Student: The residue that catches my eye in this site is a cysteine, sitting in a target loop between small and greasy neighbours. The target is the fimbrial protein from Erwinia, and the binder is a minibinder of 74 residues. Here are the two chains I'm starting from.
Target: MNLIGTDINFHGTVVSLACSIAPGDERVLVDFQKVSTKDLYLNKRSSPIPFSIRLADCTTDVFNSVTVTFGGSKNKELPNHLAIVADSPGGAAGVGIGLQMQNGNSIELNKASPAMLLSTGKMSLNFRAFLQGEPDALKNGAIQYGPFTAVANYTLHYQ
Starting binder: LRLDIFEFPAKKKNKVKVKINGKVIVEVDVDSSKKFQKQTVIDGVIITVFIKKKKINVVLVSSDDEVEVEVEVQ

The predicted pose of the binder on its target:
């Protein structure tokens, strides 16, 4: 399709100079339902679960790389971990959510990641998430596991 | 999906604020002499701010048709 002087795609693609967010990834879900409290007490944290931010229609004409900054409500004992919200009274408690780069390096909340090179077309930014037992809950055997949610935001900065 | 597009004449230095339902979600300083793009994604809303043709472009995509959007550029 020839461009007619606009960056807007009427087929529903988000207009940008670098990438658009893939359909569905405006809300990225990570499922921790298979994590047991026994594993948290033994290891202090769960095994990491992979997740991705999927980018579409990427070009390197203007920018060559992207950084990601994650934000959200911070856990009360773990300042670089996301807080959870229990779905009901007496639900999940005593944990925070940690984030990692795919290589296992820790992600600090509200701090830009190392730059990741852009690829033309579709690409994925790959991360891992884990549950971390709060120090006091681990010490006192006070982890409660049950349904919970957590809300994270992210910012992509192209450079 | 809902799509809102805002364009503003760019000054040398610009402060861009985007409010969703009265809350400031994006606040960035933009130097119009440099290439710039930033995308913020929160709770089903994607906000893209970029410089093109010496204009500040703010594009919002939302899964919720009822959100109230305000964009300020200083």
């Amino acid at each position: 399709m020839n461009l007619i002087g606009t960056d807007i795609n009427f087929h529903g693609t988000v207009v940008s100079l670098a990438c658009s967010i893939a359909p569905g990834d405006e809300r990225v879900l990570v499922d921790f339902q298979k994590v047991s409290t026994k594993d948290l007490y033994l290891n202090k944290r769960s095994s990491p679960i992979p997740f991705s931010i999927r980018l579409a229609d990427c070009t390197t004409d203007v920018f060559n790389s992207v950084t990601v900054t994650f934000g959200g409500s911070k856990n009360k004992e773990l300042p670089n971990h996301l807080a959870i919200v229990a779905d009901s009274p007496g639900g999940a408690a005593g944990v925070g959510i940690g984030l990692q780069m795919q290589n296992g390096n820790s992600i600090e909340l509200n701090k830009a990641s190392p730059a990741m090179l852009l690829s033309t077309g579709k690409m994925s930014l790959n991360f891992r998430a884990f549950l971390q037992g709060e120090p006091d809950a681990l010490k006192n055997g006070a982890i409660q596991y049950g349904p919970f949610t957590a809300v994270a935001n992210y910012t992509l900065h192209y450079q | 999906l809902r799509l809102d597009i805002f364009e503003f004449p760019a000054k040398k230095k610009n402060k861009v604020k985007v409010k969703i339902n009265g809350k400031v979600i994006v606040e960035v300083d933009v130097d119009s002499s440099k290439k710039f793009q930033k995308q913020t994604v929160i709770d089903g809303v994607i906000i893209t701010v970029f410089i093109k043709k010496k204009k500040i472009n703010v594009v919002l995509v939302s899964s919720d048709d009822e959100v109230e959007v305000e964009v300020e550029v200083q």
How does the binder meet that cysteine?

Tutor: Through Q39, in the binder's strand 4. Its side chain hydrogen-bonds to the backbone of the target's C19 and to the target's Y158, while its own backbone pairs with that of L156. Strand 4 runs along the target's edge strand, from N153 to Y158. Nearby binder residues cover two target loops, one from T13 to I21 and the other around V62 and F63. A further patch holds P23, E26 and R27. Bear in mind that everything we say about binding, structures and outcomes alike, is computed and not measured.

Student: Then take strand 5 and the chain's start together. In which direction does L1->I with I46->F push binding?

Tutor: Sharply downward, by the prediction. In the starting design, I46 packs against the target's I21 and E26, and L1 only grazes E26. With both substitutions the model finds no dependable docked arrangement, so there are no new contacts to read. Phenylalanine is bulkier than isoleucine and may not fit beside I21, but L1->I came along, so the blame can't be assigned. The starting design remains the current lead.

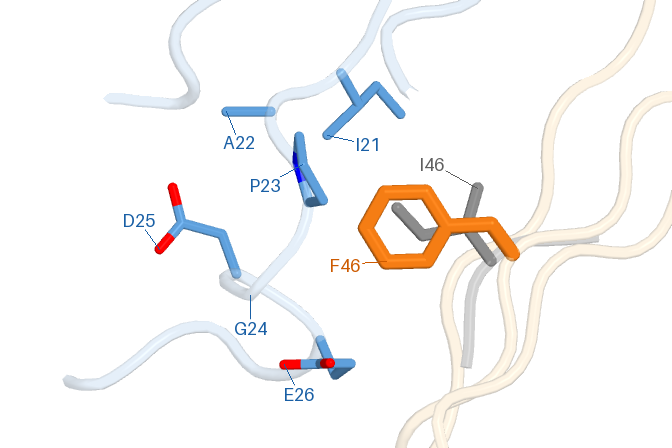
Close-up of I46->F, with the old side chain in gray, the new one in orange and the target's I21 to E26 in blue. Dashes in these pictures mark polar contacts in a single prediction; the text goes by what most predictions agree on, which may be fewer bonds.

Student: What about a small residue there? Does I46->S, paired with V61->I in strand 6, make the binder–target association less stable?

Tutor: Yes, it is predicted to be less stable, though the drop is smaller than the last one. I46 had a firm hold on I21 and E26, and S46 only skims them. Serine is small and polar, so it probably offers little to a greasy neighbour like I21. Residue 61 has no lasting target contact before or after. The current lead doesn't change.

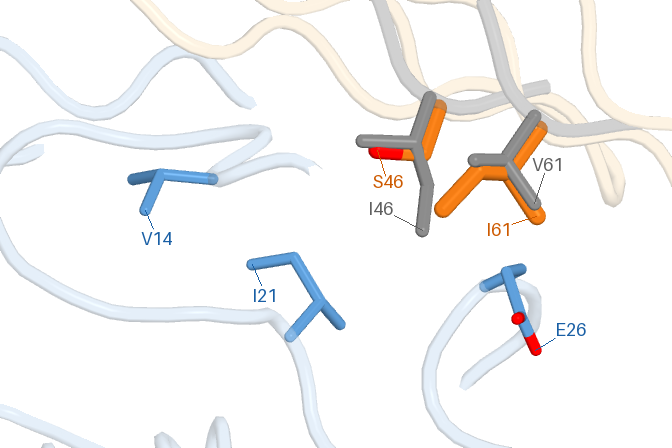
Close-up of I46->S and V61->I, with the target's V14, I21 and E26.

Student: Next, strand 4 and the loop after it. Would F36->W plus G44->Y be considered an affinity-maturing change?

Tutor: No, the model expects it to erode affinity badly. F36 lies near L17, F63 and H157 of the target without gripping them, while G44 pairs backbone to backbone with E26. In the variant, the predicted docking falls apart. A large tyrosine side chain where glycine had none could well crowd that close pairing, but the wider tryptophan may share the blame. Neither substitution is kept.

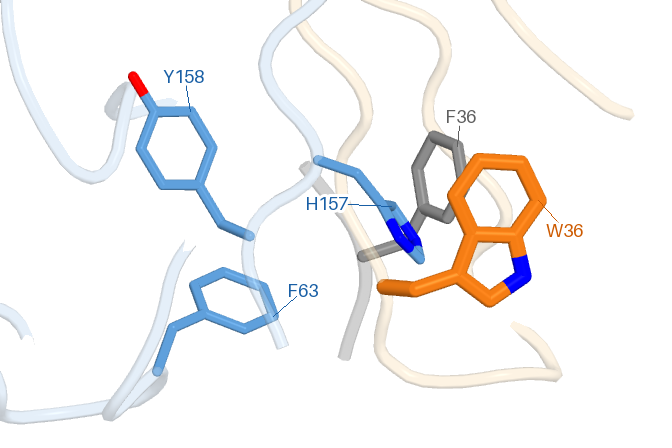
Close-up of F36->W, with the target's F63, H157 and Y158.

Student: Staying in that loop, is the D43->T variant predicted to bind the target more tightly or more loosely than the current lead?

Tutor: Much more loosely, unfortunately. D43 forms a salt bridge with the target's R27, and its backbone also hydrogen-bonds to R27. Threonine carries no charge, so it can't make that salt bridge. This is a lone substitution, so the predicted loss belongs to it. Still, the model has no trustworthy placement for the variant, and whether the missing charge accounts for the whole drop stays open. D43 is retained.

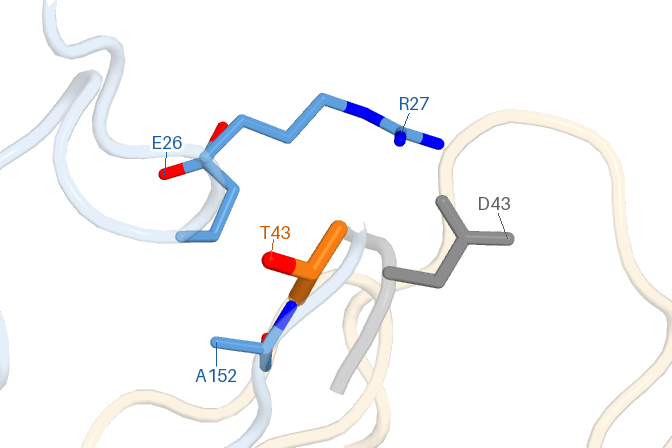
Close-up of D43->T, the variant laid onto the earlier design's pose, with the target's E26, R27 and A152.

Student: Now two lysines close together, one in a loop and one in strand 4. Say we engineer K35->L and K38->E into the binder. Gain, loss, or no real change in binding?

Tutor: A gain, according to the prediction. K35 hydrogen-bonds to the backbone of the target's V62 and lies against V62 and F63. L35 gives up the hydrogen bond but keeps the packing, and a greasy side chain suits those two neighbours. K38 rests on T155 and H157; E38 does too, and adds a hydrogen bond to H157. The two changes were made together, so their shares are unknown. Both are carried forward, and this variant becomes the current lead.

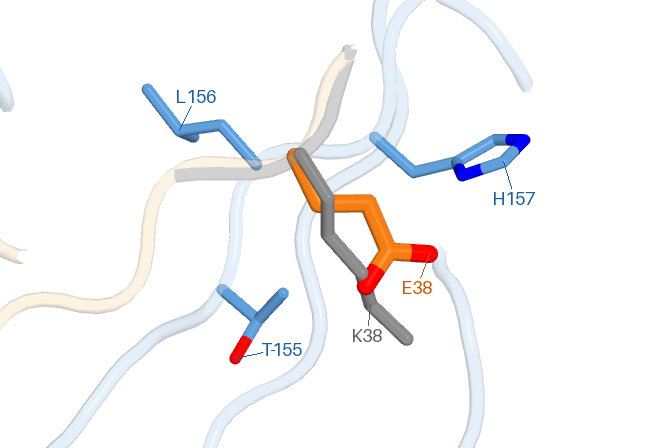
Close-up of K38->E, with the target's T155, L156 and H157.

Student: Could I51->V, in strand 5, weaken the interaction with the target?

Tutor: Unlikely; the predicted binding stays about the same. I51 is only marginally in touch with the target's L17, and V51 is no different. Valine is slightly smaller and just as greasy, which fits a flat result at the margin of the interface. Elsewhere, the binder's I5 picks up packing on T13, with no visible benefit to the ranking. The substitution isn't carried forward.

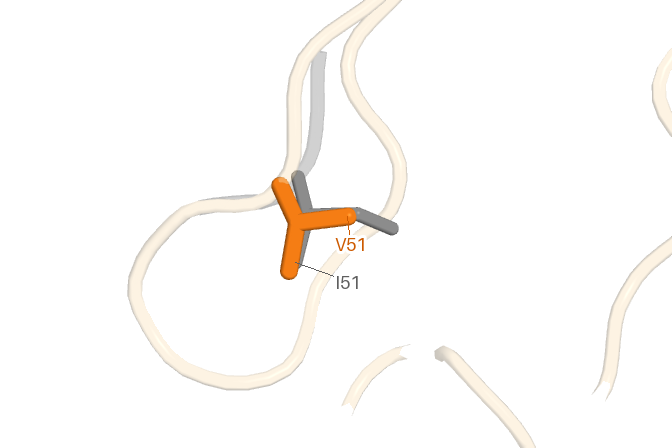
Close-up of I51->V, where no target residue is close enough to be drawn.

Student: In which direction does V41->M in strand 4, combined with V45->H in strand 5, push binding?

Tutor: Nowhere, as far as the model can tell; it stays put. M41 keeps what V41 had: packing on E26 and Y154 of the target, and backbone pairing with Y154. Both side chains are greasy, so that is a mild swap. V45 had only a faint contact with E26, and H45 has none that lasts. Yet D43 loses its salt bridge with R27, G44 its pairing with E26, and S63 its hydrogen bond to R27. The contacts don't explain why the ranking holds despite that. The current lead stays.

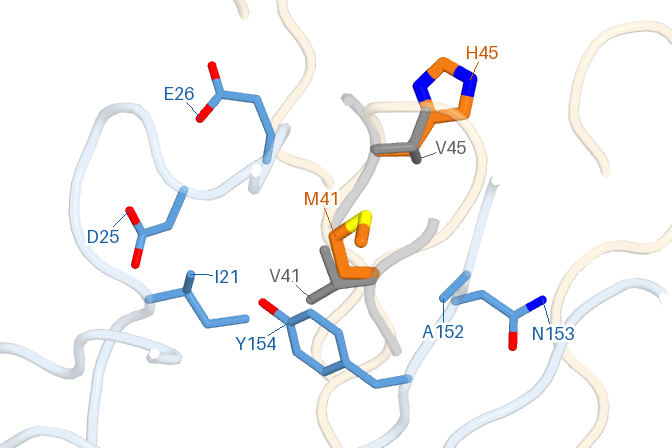
Close-up of V41->M and V45->H, with the target's I21, D25, E26, A152, N153 and Y154.

Student: Does T48->F, also in strand 5, make the association less stable?

Tutor: Yes, by a wide margin in the prediction. T48 only just reaches the target's V15. With F48, the model can't settle on how the two proteins sit together. Phenylalanine is far larger than threonine, so crowding is a reasonable guess, and no other substitution clouds the result. T48 stays.

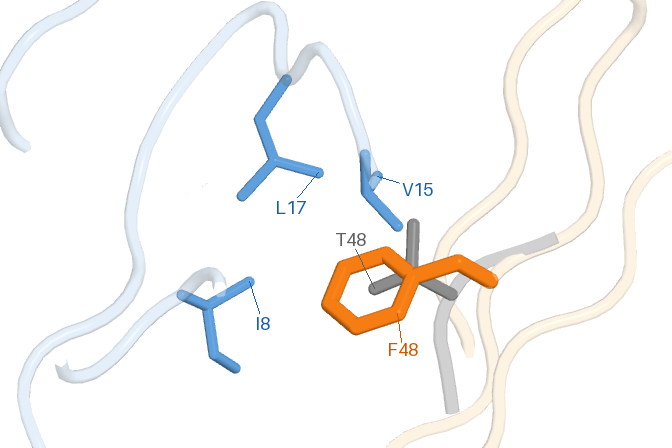
Close-up of T48->F, with the target's I8, V15 and L17.

Student: Let me try two charged residues, one in strand 1 and one in a loop. Would L3->K with S63->E be considered an affinity-maturing change?

Tutor: Yes, it is predicted to mature affinity. S63 hydrogen-bonds to the target's R27, and E63 forms a salt bridge with it instead. Opposite charges attract, which probably helps, although E63 also sits near E26, a like charge. L3 had a slight contact with F10, and K3 has no steady one. F50 gains packing on V14. The model doesn't say which substitution matters more. Both join K35->L and K38->E in the new current lead.

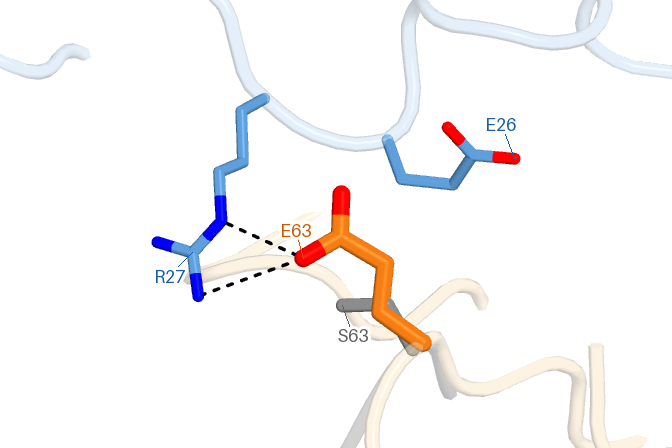
Close-up of S63->E, with the target's E26 and R27.

Student: On to K52 in strand 5. Does the K52->H variant bind more tightly or more loosely than the current lead?

Tutor: More tightly, the model predicts. K52 was at the fringe of V14 and L17 on the target, and H52 packs against both. Histidine's flat aromatic ring may suit those greasy residues better than a lysine chain with its charged tip. L1 also gains packing on P23. On the other side, V41 loses its contact with I21, and D43 loses both its salt bridge and its backbone hydrogen bond to R27. The overall gain comes from this single substitution, which is carried forward into a new current lead.

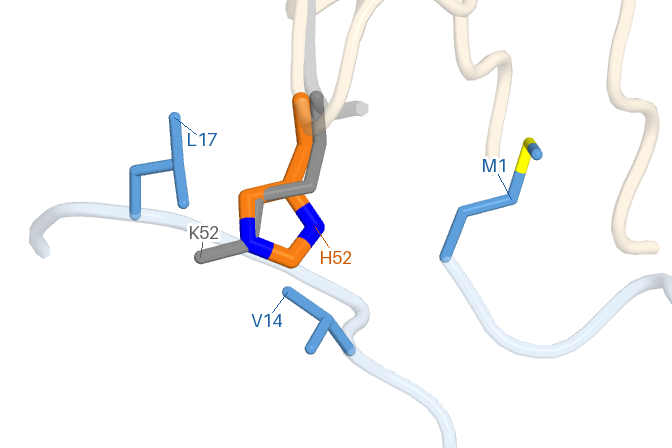
Close-up of K52->H, with the target's M1, V14 and L17.

Student: Back to the pair at 35 and 38. Say we engineer L35->W and E38->A into the current lead. Gain, loss, or no real change?

Tutor: A large loss, by the prediction. W35 still covers V62 and F63 and even reaches L17. A38 keeps its packing on H157 but not the hydrogen bond, since alanine has no polar group to offer, and the contact with T155 goes too. The whole binder sits differently: L1 leaves P23, I5 leaves T13, and F50 leaves V15. New contacts from F36 to H157 and from Q39 to I21 don't make up for it. The two substitutions can't be separated, and neither is kept.

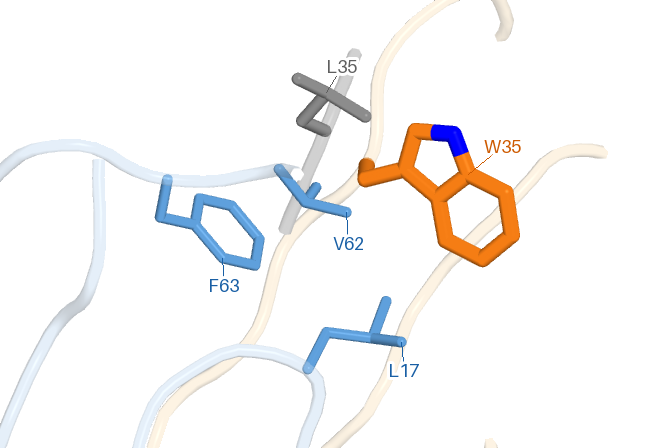
Close-up of L35->W, with the target's L17, V62 and F63.

Student: That brings me to the residue that meets the cysteine. Could E38->N and Q39->G, side by side in strand 4, weaken the interaction?

Tutor: Yes, they likely weaken it greatly. Q39 bonds to the backbone of C19 and to Y158 through its side chain, and E38 bonds to H157. The model offers no reliable placement for the variant. Glycine has no side chain with which to replace Q39's hydrogen bonds, which probably hurts, but E38->N changed as well. Both original residues stay.

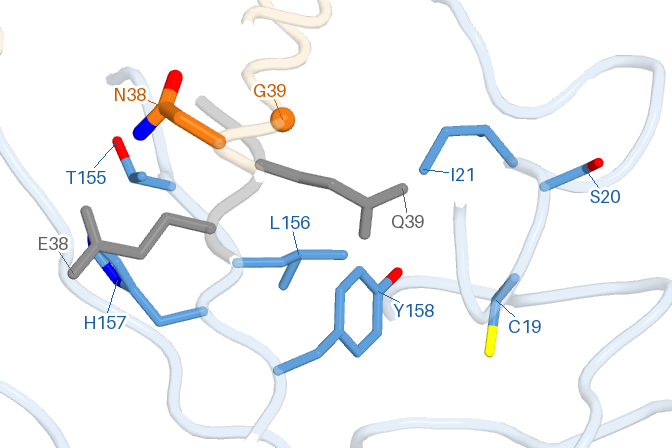
Close-up of Q39->G and E38->N, with the target's C19, S20, I21, T155, L156, H157 and Y158.

Student: In which direction does K3->L in strand 1, with V59->Y in strand 6, push binding?

Tutor: Steeply downward, the model says. In the current lead, K3 and V59 both pack on the target's V15. L3 drifts to a weak contact with G5, and Y59 lands on T6. Tyrosine is much bulkier than valine, so it may force the shift seen in the binder's position. L1 loses P23, I5 loses T13, and Q37 loses its hydrogen bond to S16, while F36 gains H157. The cause could be either substitution or both. The current lead is unchanged.

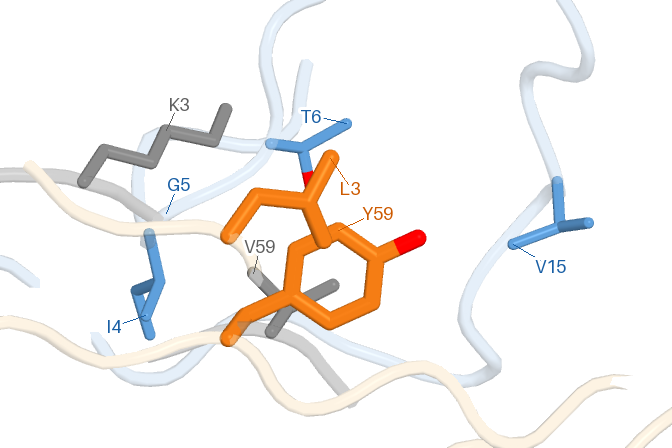
Close-up of V59->Y and K3->L, with the target's I4, G5, T6 and V15.

Student: And a different residue at 3? Does K3->Y, with K55->A in strand 6, make the association less stable?

Tutor: Yes, much less stable in the prediction. K3 packs on V15, and Y3 hardly reaches it. K55 has no steady target contact, and neither does A55. L1 again loses P23, I5 loses T13, and Q37 loses its bond to S16. Q37 does pick up the backbone of A18, F36 gains H157 and E38 gains L156. The contacts show a rearranged interface, but not why the penalty is so large. K3 and K55 stay.

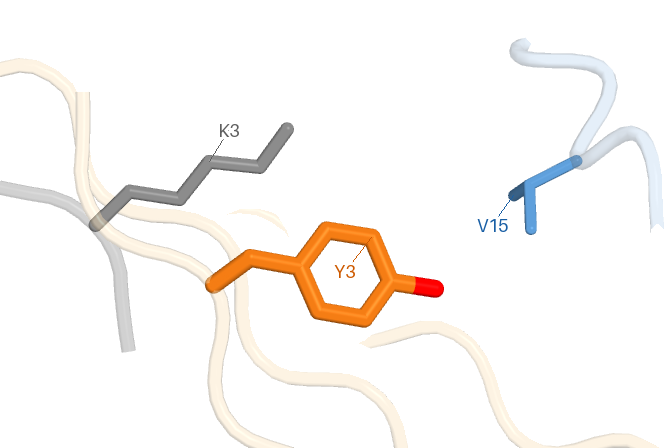
Close-up of K3->Y, the old binder laid onto the new pose, with the target's V15.

Student: Would V41->F and I42->S, neighbours in strand 4, be considered an affinity-maturing change?

Tutor: No, the prediction is a heavy loss of affinity. Oddly, the contacts at the two positions survive: F41 still packs on E26 and Y154 and pairs with Y154's backbone, and S42 still touches N153. The losses are elsewhere, with I5 leaving T13 and Q37 letting go of S16 altogether. F36 gains H157. Nothing at the changed positions explains the size of the drop. Neither substitution is carried forward.

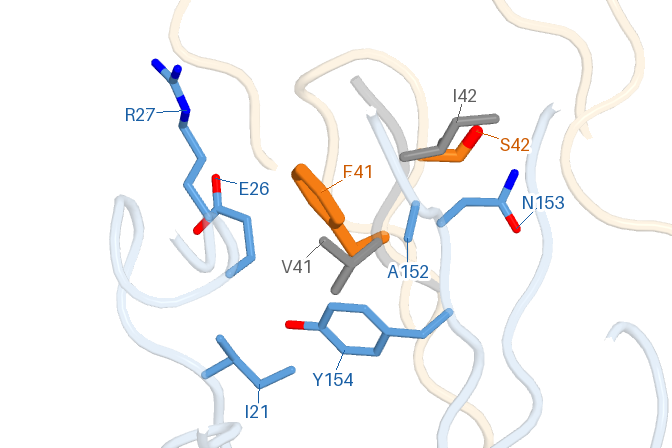
Close-up of V41->F and I42->S, with the target's I21, E26, R27, A152, N153 and Y154.

Student: Does the variant with I5->L in strand 1 and K55->M in strand 6 bind more tightly or more loosely than the current lead?

Tutor: Far more loosely, on the model's reckoning. I5 packs on the target's T13, and L5 finds no lasting partner. Leucine is the same size and just as greasy, so its different shape may matter. Residue 55 makes no steady contact either way. The binder also shifts: L1 loses P23, and Q37 trades its contacts with the S16 side chain for bonds to the backbones of S16 and A18. F36 gains H157. I5 and K55 are kept.

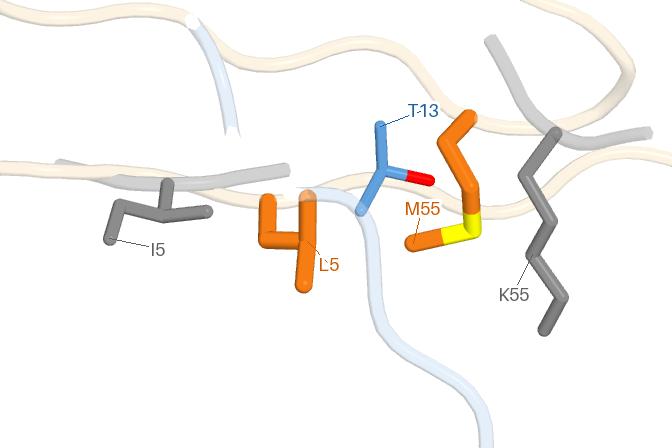
Close-up of I5->L and K55->M, the old binder laid onto the new pose, with the target's T13.

Student: Say we engineer L1->M and L35->F, both in loops. Gain, loss, or no real change?

Tutor: A loss, predicted to be clear but not among the largest. M1 swaps P23 for V15. F35 holds V62 and F63 and adds L17, yet Q37 gives up its own packing on L17, and I5 loses T13. One possible reading is that the bulkier phenylalanine takes over space near L17 that Q37 was using. L1->M may contribute too. The current lead stands.

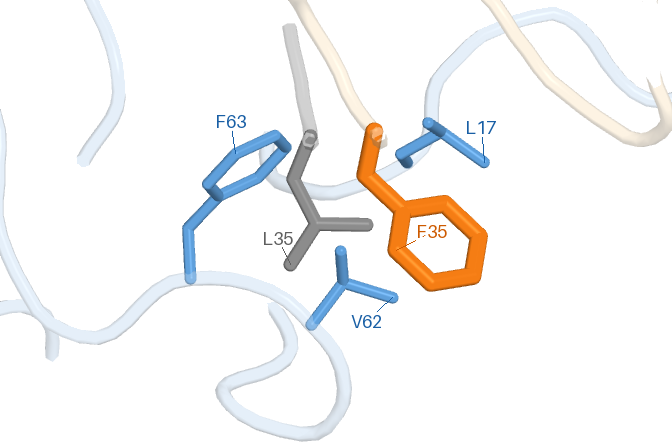
Close-up of L35->F, with the target's L17, V62 and F63.

Student: Could L1->V, together with Q39->V in strand 4, weaken the interaction with the target?

Tutor: Yes, it likely weakens it severely. V39 keeps the backbone pairing with L156 and packs on it, but the hydrogen bonds to C19's backbone and to Y158 are gone. Valine's side chain can't form hydrogen bonds, which probably costs a good deal here. V1 also loses P23, and the binder moves, with I5 leaving T13 and Q37 leaving S16. Neither substitution is adopted.

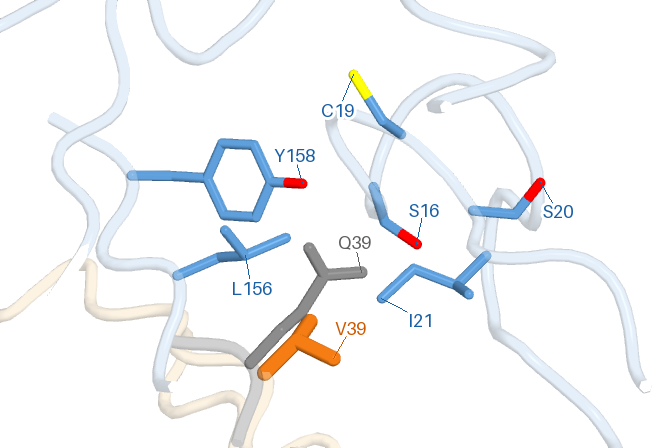
Close-up of Q39->V, with the target's S16, C19, S20, I21, L156 and Y158.

Student: So which design comes out on top?

Tutor: The one that has led since K52->H. It carries L3->K, K35->L, K38->E, K52->H and S63->E, and is predicted to bind far better than the starting design.
Final binder: LRKDIFEFPAKKKNKVKVKINGKVIVEVDVDSSKLFQEQTVIDGVIITVFIHKKKINVVLVSEDDEVEVEVEVQ

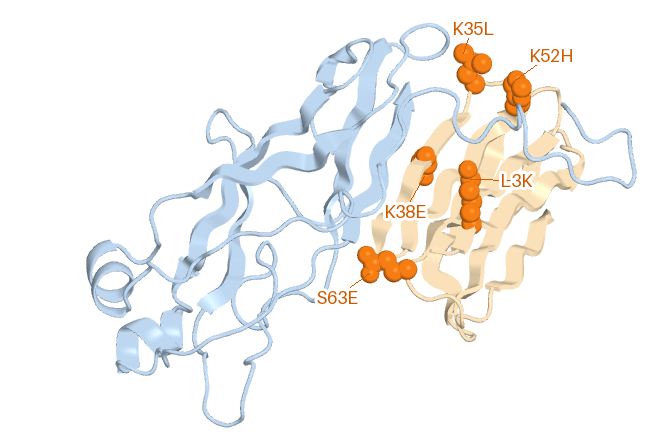
The whole final complex, target in pale blue and binder in pale orange, with the side chains that differ from the start as orange spheres.

Student: What does this target want from a binder, then?

Tutor: The predictions favor a polar, hydrogen-bonding strand 4 along the target's edge strand. Q39 should stay glutamine, able to reach C19's backbone and Y158; glycine and valine both rank far lower, each with a partner substitution. Q37, never changed itself, serves S16, L17, F63 and Y158. At 38, glutamate bonds to H157 and outranks lysine, alanine and asparagine, again always in pairs.

Around that strand, the predictions favor greasy side chains of moderate size. Leucine at 35 suits V62 and F63, isoleucine at 46 suits I21 and E26, and isoleucine at 5 suits T13. Leucine at 1 reaches P23. Position 52 has the cleanest evidence: histidine beats lysine on its own, packing on V14 and L17.

Student: And the charges?

Tutor: Lysine at 3 and glutamate at 63 arrived together, so their credit is shared. E63's salt bridge with R27 is absent from the final contacts, so I wouldn't lean on it as the explanation. D43 is worth keeping, since threonine alone does great harm there, though the final design no longer shows its R27 contacts either.

Student: What should I avoid?

Tutor: Bulky aromatics, above all. Every variant that brings in phenylalanine, tyrosine or tryptophan ranks lower, though only T48->F shows it in isolation. Keep glycine at 44 as well, with the caveat that its test included F36->W. And don't judge by contacts at the changed residue alone: F35 and W35 touch more of the target than L35 does, yet their variants are predicted to bind less well.